# Side-chain chemistry at a nanobody interface with acyl-CoA thioesterase

The target is a bacterial acyl-CoA thioesterase.

Target sequence: MSENISFETTIRVRYCEVDKMGVLHHSRYLAYFEIGRTEFLRTSGFSYREFEDARLYLVIVKVSCNYKYPIRYDDVVRVITTLKRMTPAKIEHTYEIWNEDKSILHAAGESTLACVDDTGTLQRIPDFLLNLSYPSPPKSGGD

Starting nanobody, numbered sequentially rather than by an antibody scheme: QVQLQESGGGLVQAGGSLRLSCAASGNESDLRLMGWYRQAPGKEREFVAAIFTSGRPYYADSVKGRFTISRDNAKNTVYLQMNSLKPEDTAVYYCASFVGSYWGQGTQVTVSS

Co-folded model of the target and the binder:
Amino acid sequence: MSENISFETTIRVRYCEVDKMGVLHHSRYLAYFEIGRTEFLRTSGFSYREFEDARLYLVIVKVSCNYKYPIRYDDVVRVITTLKRMTPAKIEHTYEIWNEDKSILHAAGESTLACVDDTGTLQRIPDFLLNLSYPSPPKSGGD
Amino acid sequence: QVQLQESGGGLVQAGGSLRLSCAASGNESDLRLMGWYRQAPGKEREFVAAIFTSGRPYYADSVKGRFTISRDNAKNTVYLQMNSLKPEDTAVYYCASFVGSYWGQGTQVTVSS
């Protein structure tokens, strides 16, 4: 089954993340993507840090973001991170950043990760990483 | 640079148990994430279990609750305790270091019905 799985992260936009007009800086959207994919991995029971301690570094090769509607200080946004594809060569995620009630799509994007060792040399993604189990989403209304 | 030597394979009846060992030597940083793959005749190599130096294990769904992976860091040795064996567990079992993709030569496990 090639059905995609997703994970939702809720973020309240902080004062230090906005410009003089109270609008979220364009670079912070990529940081929100990172929070999304990092927390997504934690649902498997592992962290990026544990993999890095074992010399498995998942690094960005490409990232893109389409900005649709500005996000402002103190907004609550929902970052939906979807695992699009995993191969021995790369991991692809897609992202959507919605407002709190999911009526407005603020931004959408993608990222591609590759695996390197601690010297920066490209290596294949180990099979066990490709086969991690993720929990089923909680029942409706869950956290 | 990394050498892996499996032992403990053999023939066992269904429902039985077997313990595999993997003695590892070489660069210790390449041994931080070790484990087992298996390959049945005519099938692709399949992940079985992994273990970090911390002792944190991870298992394929097909072996959860039946297999236990452990390690002795002082001896650089990883163990796979296989309980409640089934004929579908029949395979060559390979010890692996996942970083750098080091493999042992494999040890045959045959589970008779």

All structures and binding effects here are computed, not measured.

## CDR2 and the target's Glu50 and Phe128

The first mutant is R56S. In the binder's CDR2, Arg56 forms a salt bridge with target Glu50, hydrogen-bonds to the backbone of target Gly45 and rests against target Phe46. What follows for predicted binding is severe impairment. No reliable bound arrangement emerges, but serine is plausibly too short to reach both polar partners. The starting design remains the incumbent, the best design so far and the parent of the next mutant.

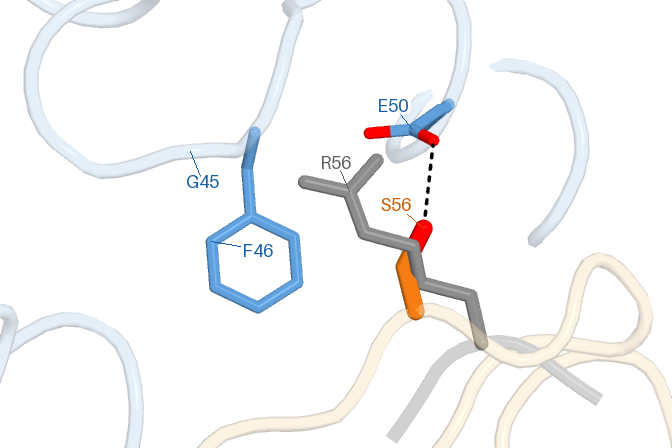
R56S near target Gly45, Phe46 and Glu50, with the old side chain in gray, the new one in orange and target residues in blue. Throughout, dashed lines are the polar contacts of just the one model drawn; some don't hold up in repeat predictions, and the text doesn't count them.

L33F/Y58R/F98K changes binder residues that all lean on target Phe128. Tyr58 also touches target Phe46, Leu132 and the Ser133 backbone, while Phe98 meets target Pro126. The combination is predicted to be highly detrimental to binding. Its contacts cannot be assigned. Putting charges against a hydrophobic patch is a likely cost, though no single substitution can be blamed.

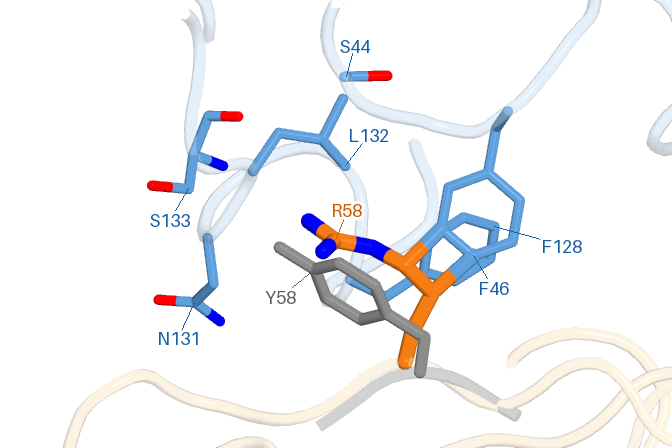
Y58R beside target Phe46, Phe128, Leu132 and Ser133.

## CDR1 and the target's Asp53 to Arg55

Next is S29D/R32M/L33F. Binder Ser29 lies against target Arg55, Arg32 hydrogen-bonds to the backbone of target Asp53 and touches target Ala54, and Leu33 meets target Phe128. In terms of modelled binding, this is a long step backward from the incumbent. The complex is poorly defined. Methionine cannot donate arginine's hydrogen bond, and phenylalanine may crowd position 33, so either could contribute.

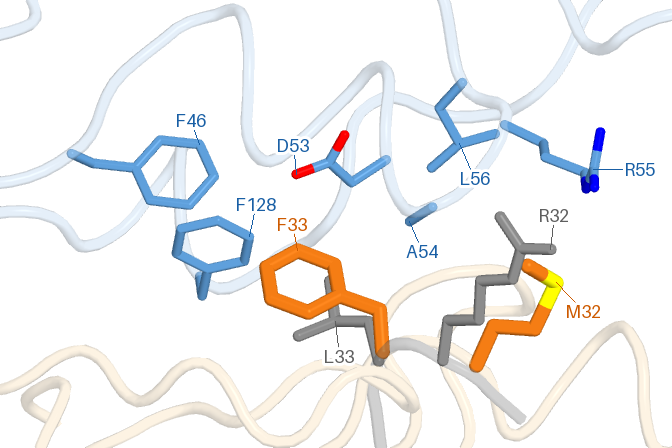
L33F and R32M, with target Asp53, Ala54, Arg55 and Phe128.

R32V/G100T replaces the same arginine facing target Asp53 and Ala54, along with CDR3 Gly100, which grazes target Gln123. This mutant is expected to bind far less avidly than the incumbent. With no dependable structure, I can only suggest that valine lacks the reach and polarity for position 32, or that threonine restricts a loop that needs glycine's flexibility.

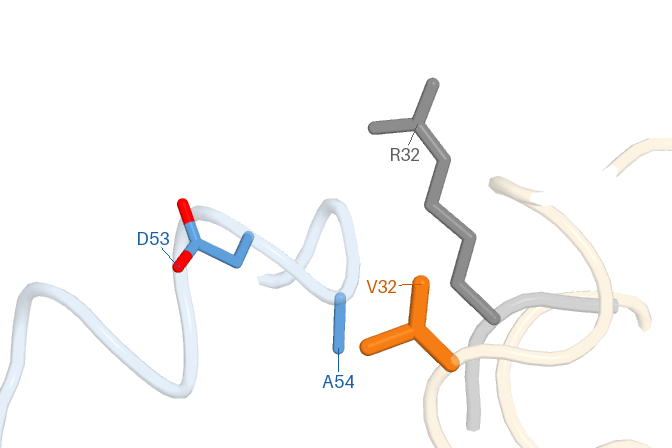
R32V opposite target Asp53 and Ala54.

S29N/R32S puts small polar residues where binder Ser29 meets target Arg55 and Arg32 meets target Asp53 and Ala54. With this pair, the predicted hold on the target loosens, though less drastically than in the preceding mutants. The binder's placement is again uncertain. Polarity alone may be insufficient at position 32 if the side chain is short.

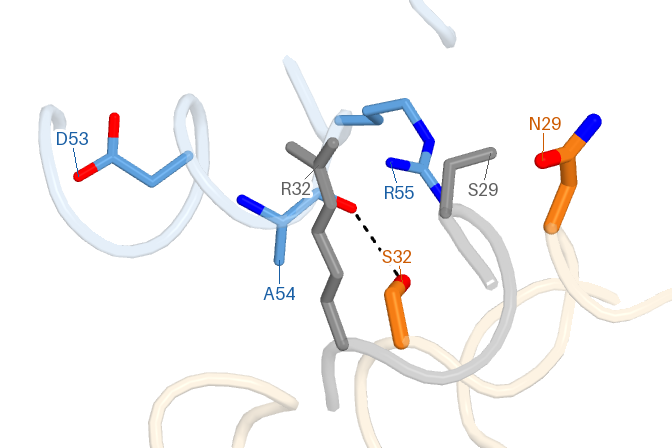
R32S and S29N alongside target Asp53, Ala54 and Arg55.

S29T/R32Y/P57R revisits those CDR1 contacts and also replaces binder Pro57, which only brushes target Phe46. If these substitutions are introduced, binding is predicted to weaken sharply. There are no trustworthy new contacts to inspect. A rigid ring may be a poor substitute for flexible, cationic Arg32, although losing the proline could also disturb CDR2.

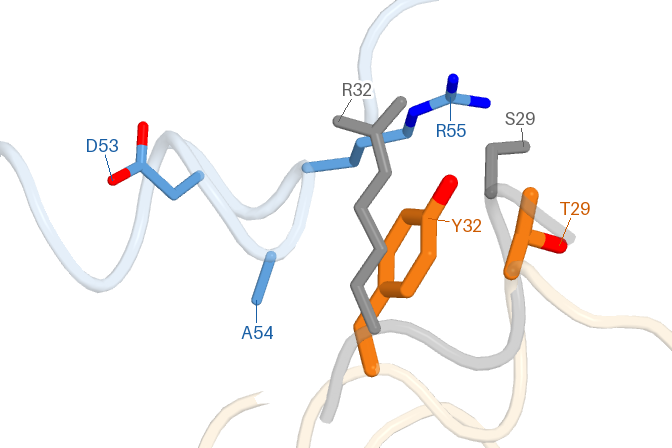
R32Y and S29T with target Asp53, Ala54 and Arg55.

## The aromatic residues around the target's Phe128

Still on the starting design, F98Y adds a hydroxyl to the CDR3 ring that sits against target Pro126 and Phe128. The computed result is enhanced binding, and this mutant becomes the incumbent.

Tyr98 keeps target Pro126 but leaves Phe128. In the binder framework, Tyr37 gains a hydrogen bond to target Asp127, and Phe47 settles against target Asp127 and Asn131. Meanwhile, binder Phe52 and Tyr58 release target Phe46, and Tyr58 loses its bond to target Ser133. The new hydroxyl has no evident partner, so the benefit may come from a shift in how the nanobody sits.

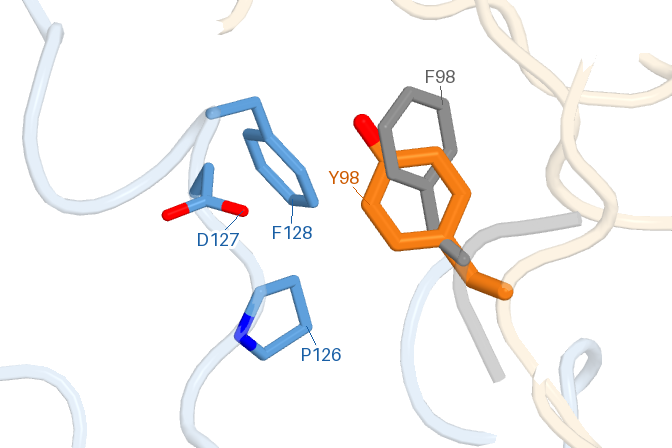
F98Y beside target Pro126, Asp127 and Phe128.

F52W/R56N/Y59H alters CDR2. Binder Phe52 nestles among target Glu50, Phe51, Ala54 and Phe128, Arg56 engages target Gly45 and Glu50, and Tyr59 skims target Asn131. Applied to the incumbent, the set is predicted to be strongly detrimental. No clear binding mode results. Tryptophan may be too large for the Phe52 site, but its effect is not isolated.

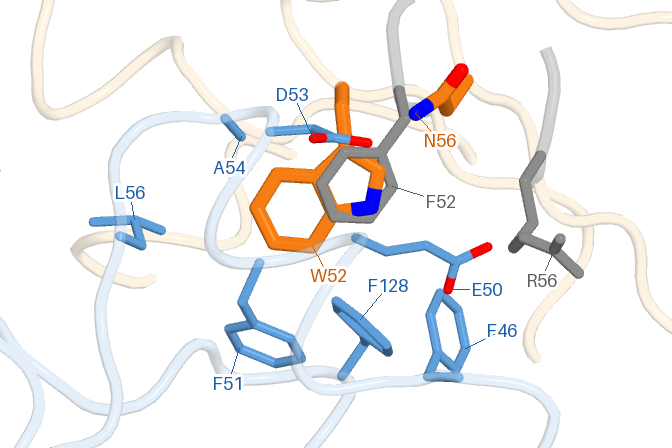
F52W and R56N among target Glu50, Phe51, Ala54 and Phe128.

S29N/Y58Q/Y59I replaces binder Tyr58, which lies on target Phe128 and Leu132, plus Ser29 and Tyr59, in marginal contact with target Arg55 and Asn131 respectively. For predicted binding, it is a major step backward. The mutant cannot be placed with confidence. A reasonable suspicion is that glutamine covers the hydrophobic patch less well than a ring.

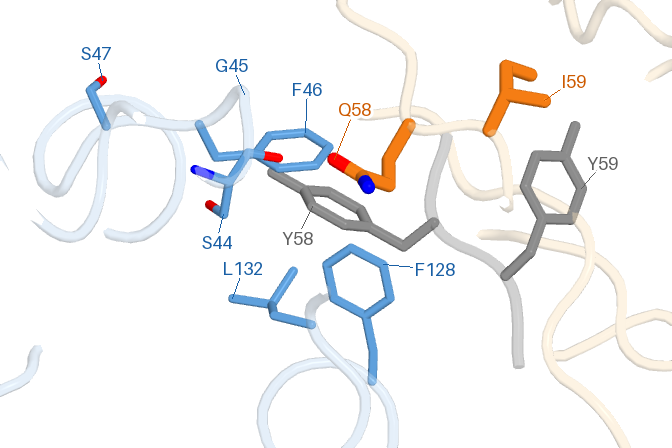
Y58Q and Y59I near target Phe46, Phe128 and Leu132.

Y58I alone exchanges that ring on target Phe128 and Leu132 for a branched hydrocarbon. By prediction, this mutant should bind much less avidly than the incumbent.

Ile58 keeps both partners and adds target Phe46, which binder Phe52 and Arg56 now touch too. However, binder Ser54 loses its hydrogen bond to target Glu50, Arg56 loses its packing against that glutamate, and Tyr98 leaves target Pro126. Hydrophobicity seems insufficient here, and tyrosine's shape may help align the rest of the interface.

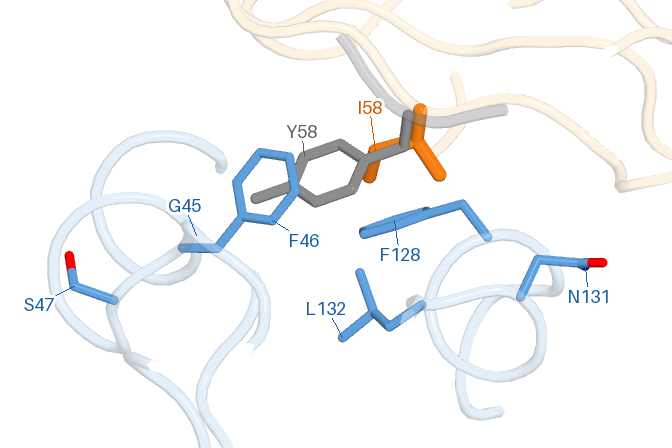
Y58I with target Phe46, Phe128 and Leu132.

## Polar contacts at the target's Glu50, Asp53 and Arg55

S29D/R32K/R56N spans CDR1 and CDR2. In the incumbent, Ser29 hardly reaches target Arg55, Arg32 has a salt bridge and a backbone hydrogen bond to target Asp53, and Arg56 links target Gly45 and Glu50. With these substitutions, the modelled hold tightens, and all are carried forward alongside F98Y.

Asp29 forms a salt bridge with target Arg55. Lys32 retains the bridge to target Asp53 and the packing on Ala54, while Asn56 hydrogen-bonds to target Glu50 and the Gly45 backbone. The new charge pair is an attractive explanation, but credit belongs to the set. Position 56 evidently can do without a charge here, perhaps because an amide makes bonds that serine cannot. S29D and R56N both appeared in losing mutants, so a failed combination need not condemn each member.

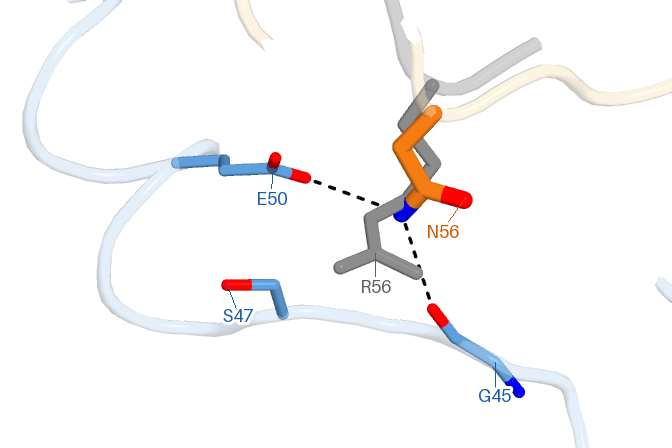
R56N next to target Gly45, Ser47 and Glu50.

D30R/S101T changes binder residues with no persistent target contact in the incumbent, although Asp30 paired with target Arg55 in the starting design. If the pair is introduced, binding is expected to improve, making this the new incumbent.

Arg30 only grazes target Arg55, Asp117 and Asp118, and Thr101 brushes target Gln123. Binder Tyr98 now hydrogen-bonds to the backbone of target Arg55 and rests on target Leu56, while binder Lys32 comes near the like charge of Arg55. The gain may be indirect, through better seating of CDR3, with possible help from arginine's attraction to the aspartates.

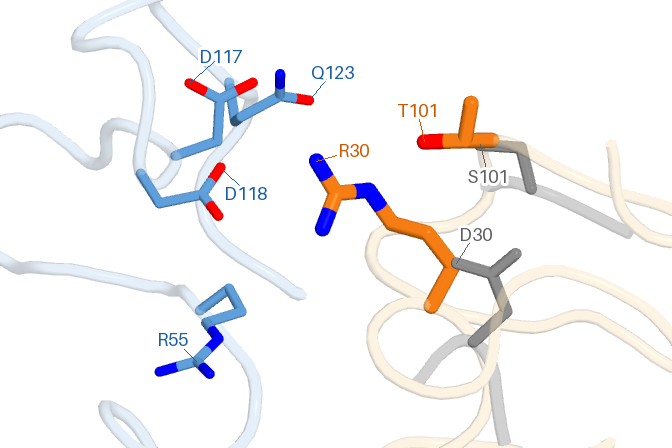
D30R and S101T with target Arg55, Asp117, Asp118 and Gln123.

D29Q/F52A replaces binder Asp29, which pairs with target Arg55 but sits near the like-charged target Asp118, and Phe52, which contacts target Glu50, Phe51, Ala54 and Phe128. The predicted consequence is a large impairment. No convincing complex forms in the model. Losing the salt bridge, leaving a cavity in place of the ring, or both could account for it.

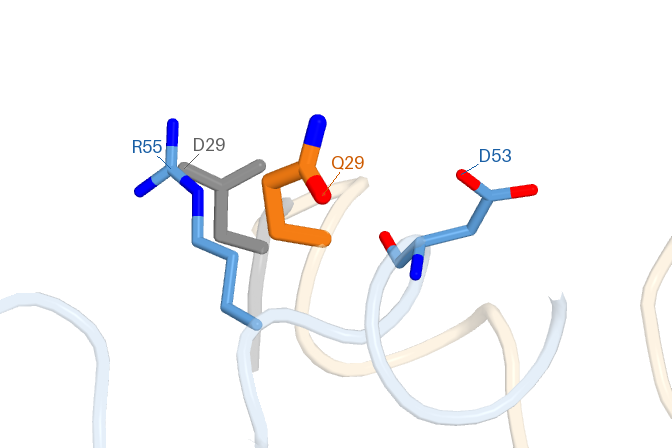
D29Q near target Asp53 and Arg55.

## CDR2 and its neighbors in CDR1

In K32Y/S54A/Y58W, the outgoing Lys32 pairs with target Asp53, Ser54 hydrogen-bonds to target Glu50, and Tyr58 covers target Phe128 and Leu132. The set is predicted to be very damaging to binding. Its bound geometry is unresolved. It removes a charge and a hydroxyl that face acidic residues while enlarging a packed ring, and any of these could matter.

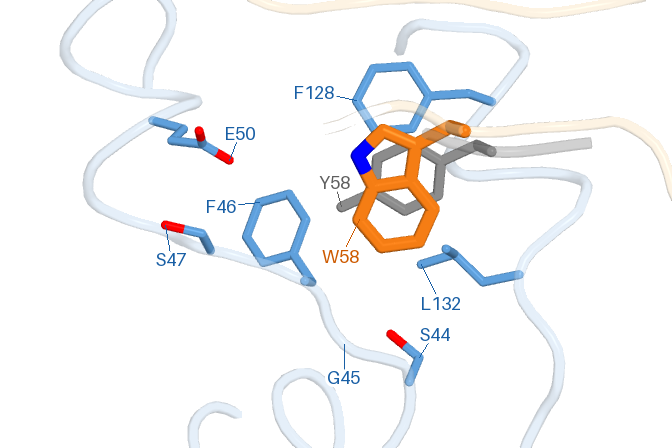
Y58W beside target Phe46, Glu50, Phe128 and Leu132.

P57A/Y58I changes binder Pro57, now without a stable target contact, and Tyr58 on target Phe128 and Leu132. In computed binding, it falls far behind the incumbent. Ala57 skims target Phe46, and Ile58 touches target Phe46, Phe128, Asn131 and Leu132. Binder Phe52 and Asn56 also pick up Phe46, but Lys32 loses its grip on target Asp53. Extra packing around CDR2 apparently fails to compensate for that loss in CDR1.

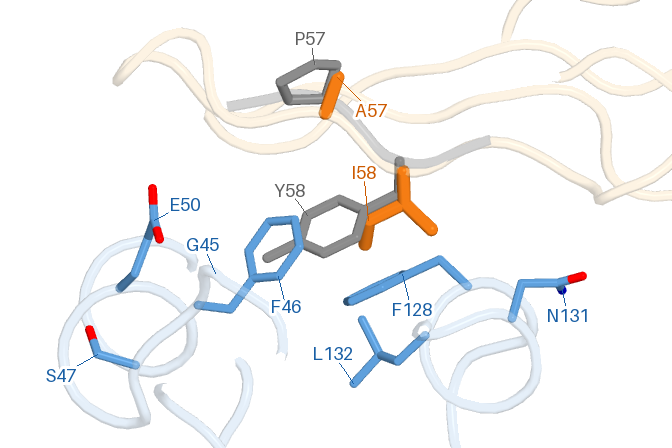
Y58I and P57A among target Phe46, Phe128, Asn131 and Leu132.

Y58I then comes by itself on this incumbent, keeping Pro57 and replacing the ring on target Phe128 and Leu132. The mutant is expected to bind far less avidly. Ile58 contacts target Phe46 and Phe128 but not Leu132, and binder Tyr98 gains Phe128. Binder Lys32 again separates from target Asp53, so that loss does not require P57A. This supports the idea that Tyr58 helps set the whole binder's orientation.

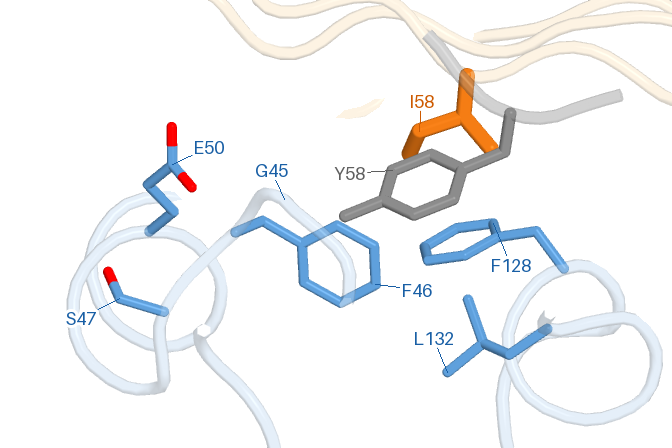
Y58I near target Phe46, Glu50, Phe128 and Leu132.

T53S removes a methyl group from binder Thr53, which makes only glancing contact with target Asp53. With it, the predicted hold loosens greatly. Ser53 has no lasting target contact, and binder Lys32 loses its packing and salt bridge with target Asp53. Threonine may brace the neighboring loops, though its own contacts do not explain so large an effect.

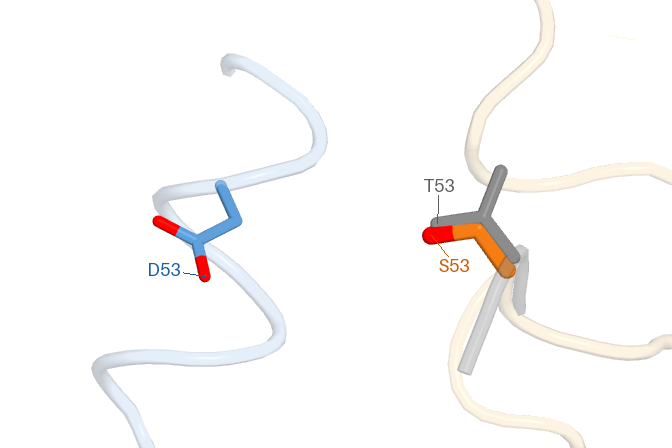
Binder substitution T53S beside target Asp53.

## What this target wants from a binder

The best design overall carries S29D/D30R/R32K/R56N/F98Y/S101T. It is predicted to bind far better than the starting nanobody, with a confidently modelled interface.

Final sequence: QVQLQESGGGLVQAGGSLRLSCAASGNEDRLKLMGWYRQAPGKEREFVAAIFTSGNPYYADSVKGRFTISRDNAKNTVYLQMNSLKPEDTAVYYCASYVGTYWGQGTQVTVSS

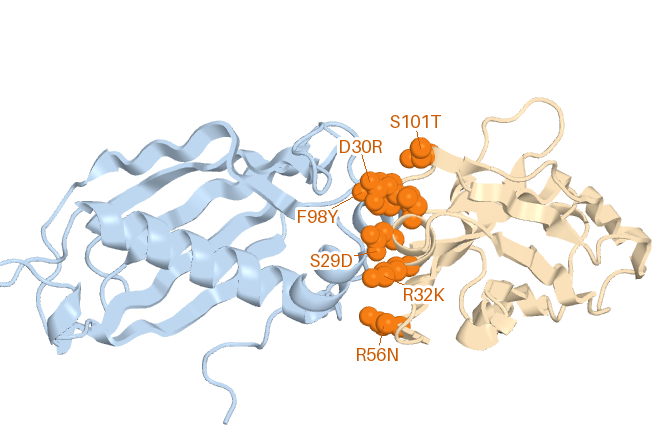
The whole final complex, with the target in pale blue, the binder in pale orange and side chains that differ from the start as orange spheres.

The predictions favor a hydrophobic, largely aromatic surface around target Phe128, supplied by binder Leu33, Phe47, Phe52 and Tyr58. In CDR3, Tyr98 and Val99 cover target Leu56, with Tyr98 also bonding to the backbone of target Arg55. Framework Tyr37 and Lys64 add hydrogen bonds to target Asp127 and Ser133 respectively.

Around that core, they favor matched polar groups: an acid at binder position 29 for target Arg55, a long cationic side chain at 32 for target Asp53, and hydrogen-bond donors at 54 and 56 for target Glu50, with 56 also reaching target Gly45. Binder Arg30 and Thr101 are favored as a pair at the rim.

The clearest things to avoid are isoleucine at binder position 58 and serine at 53 or 56, each predicted to be very costly alone. Uncharged residues at 32, phenylalanine at 33 and resizing Phe52 also fare badly, though only tested in combinations. Added packing on target Phe46 is no sign of progress when it comes at the expense of polar contacts to target Glu50 or Asp53.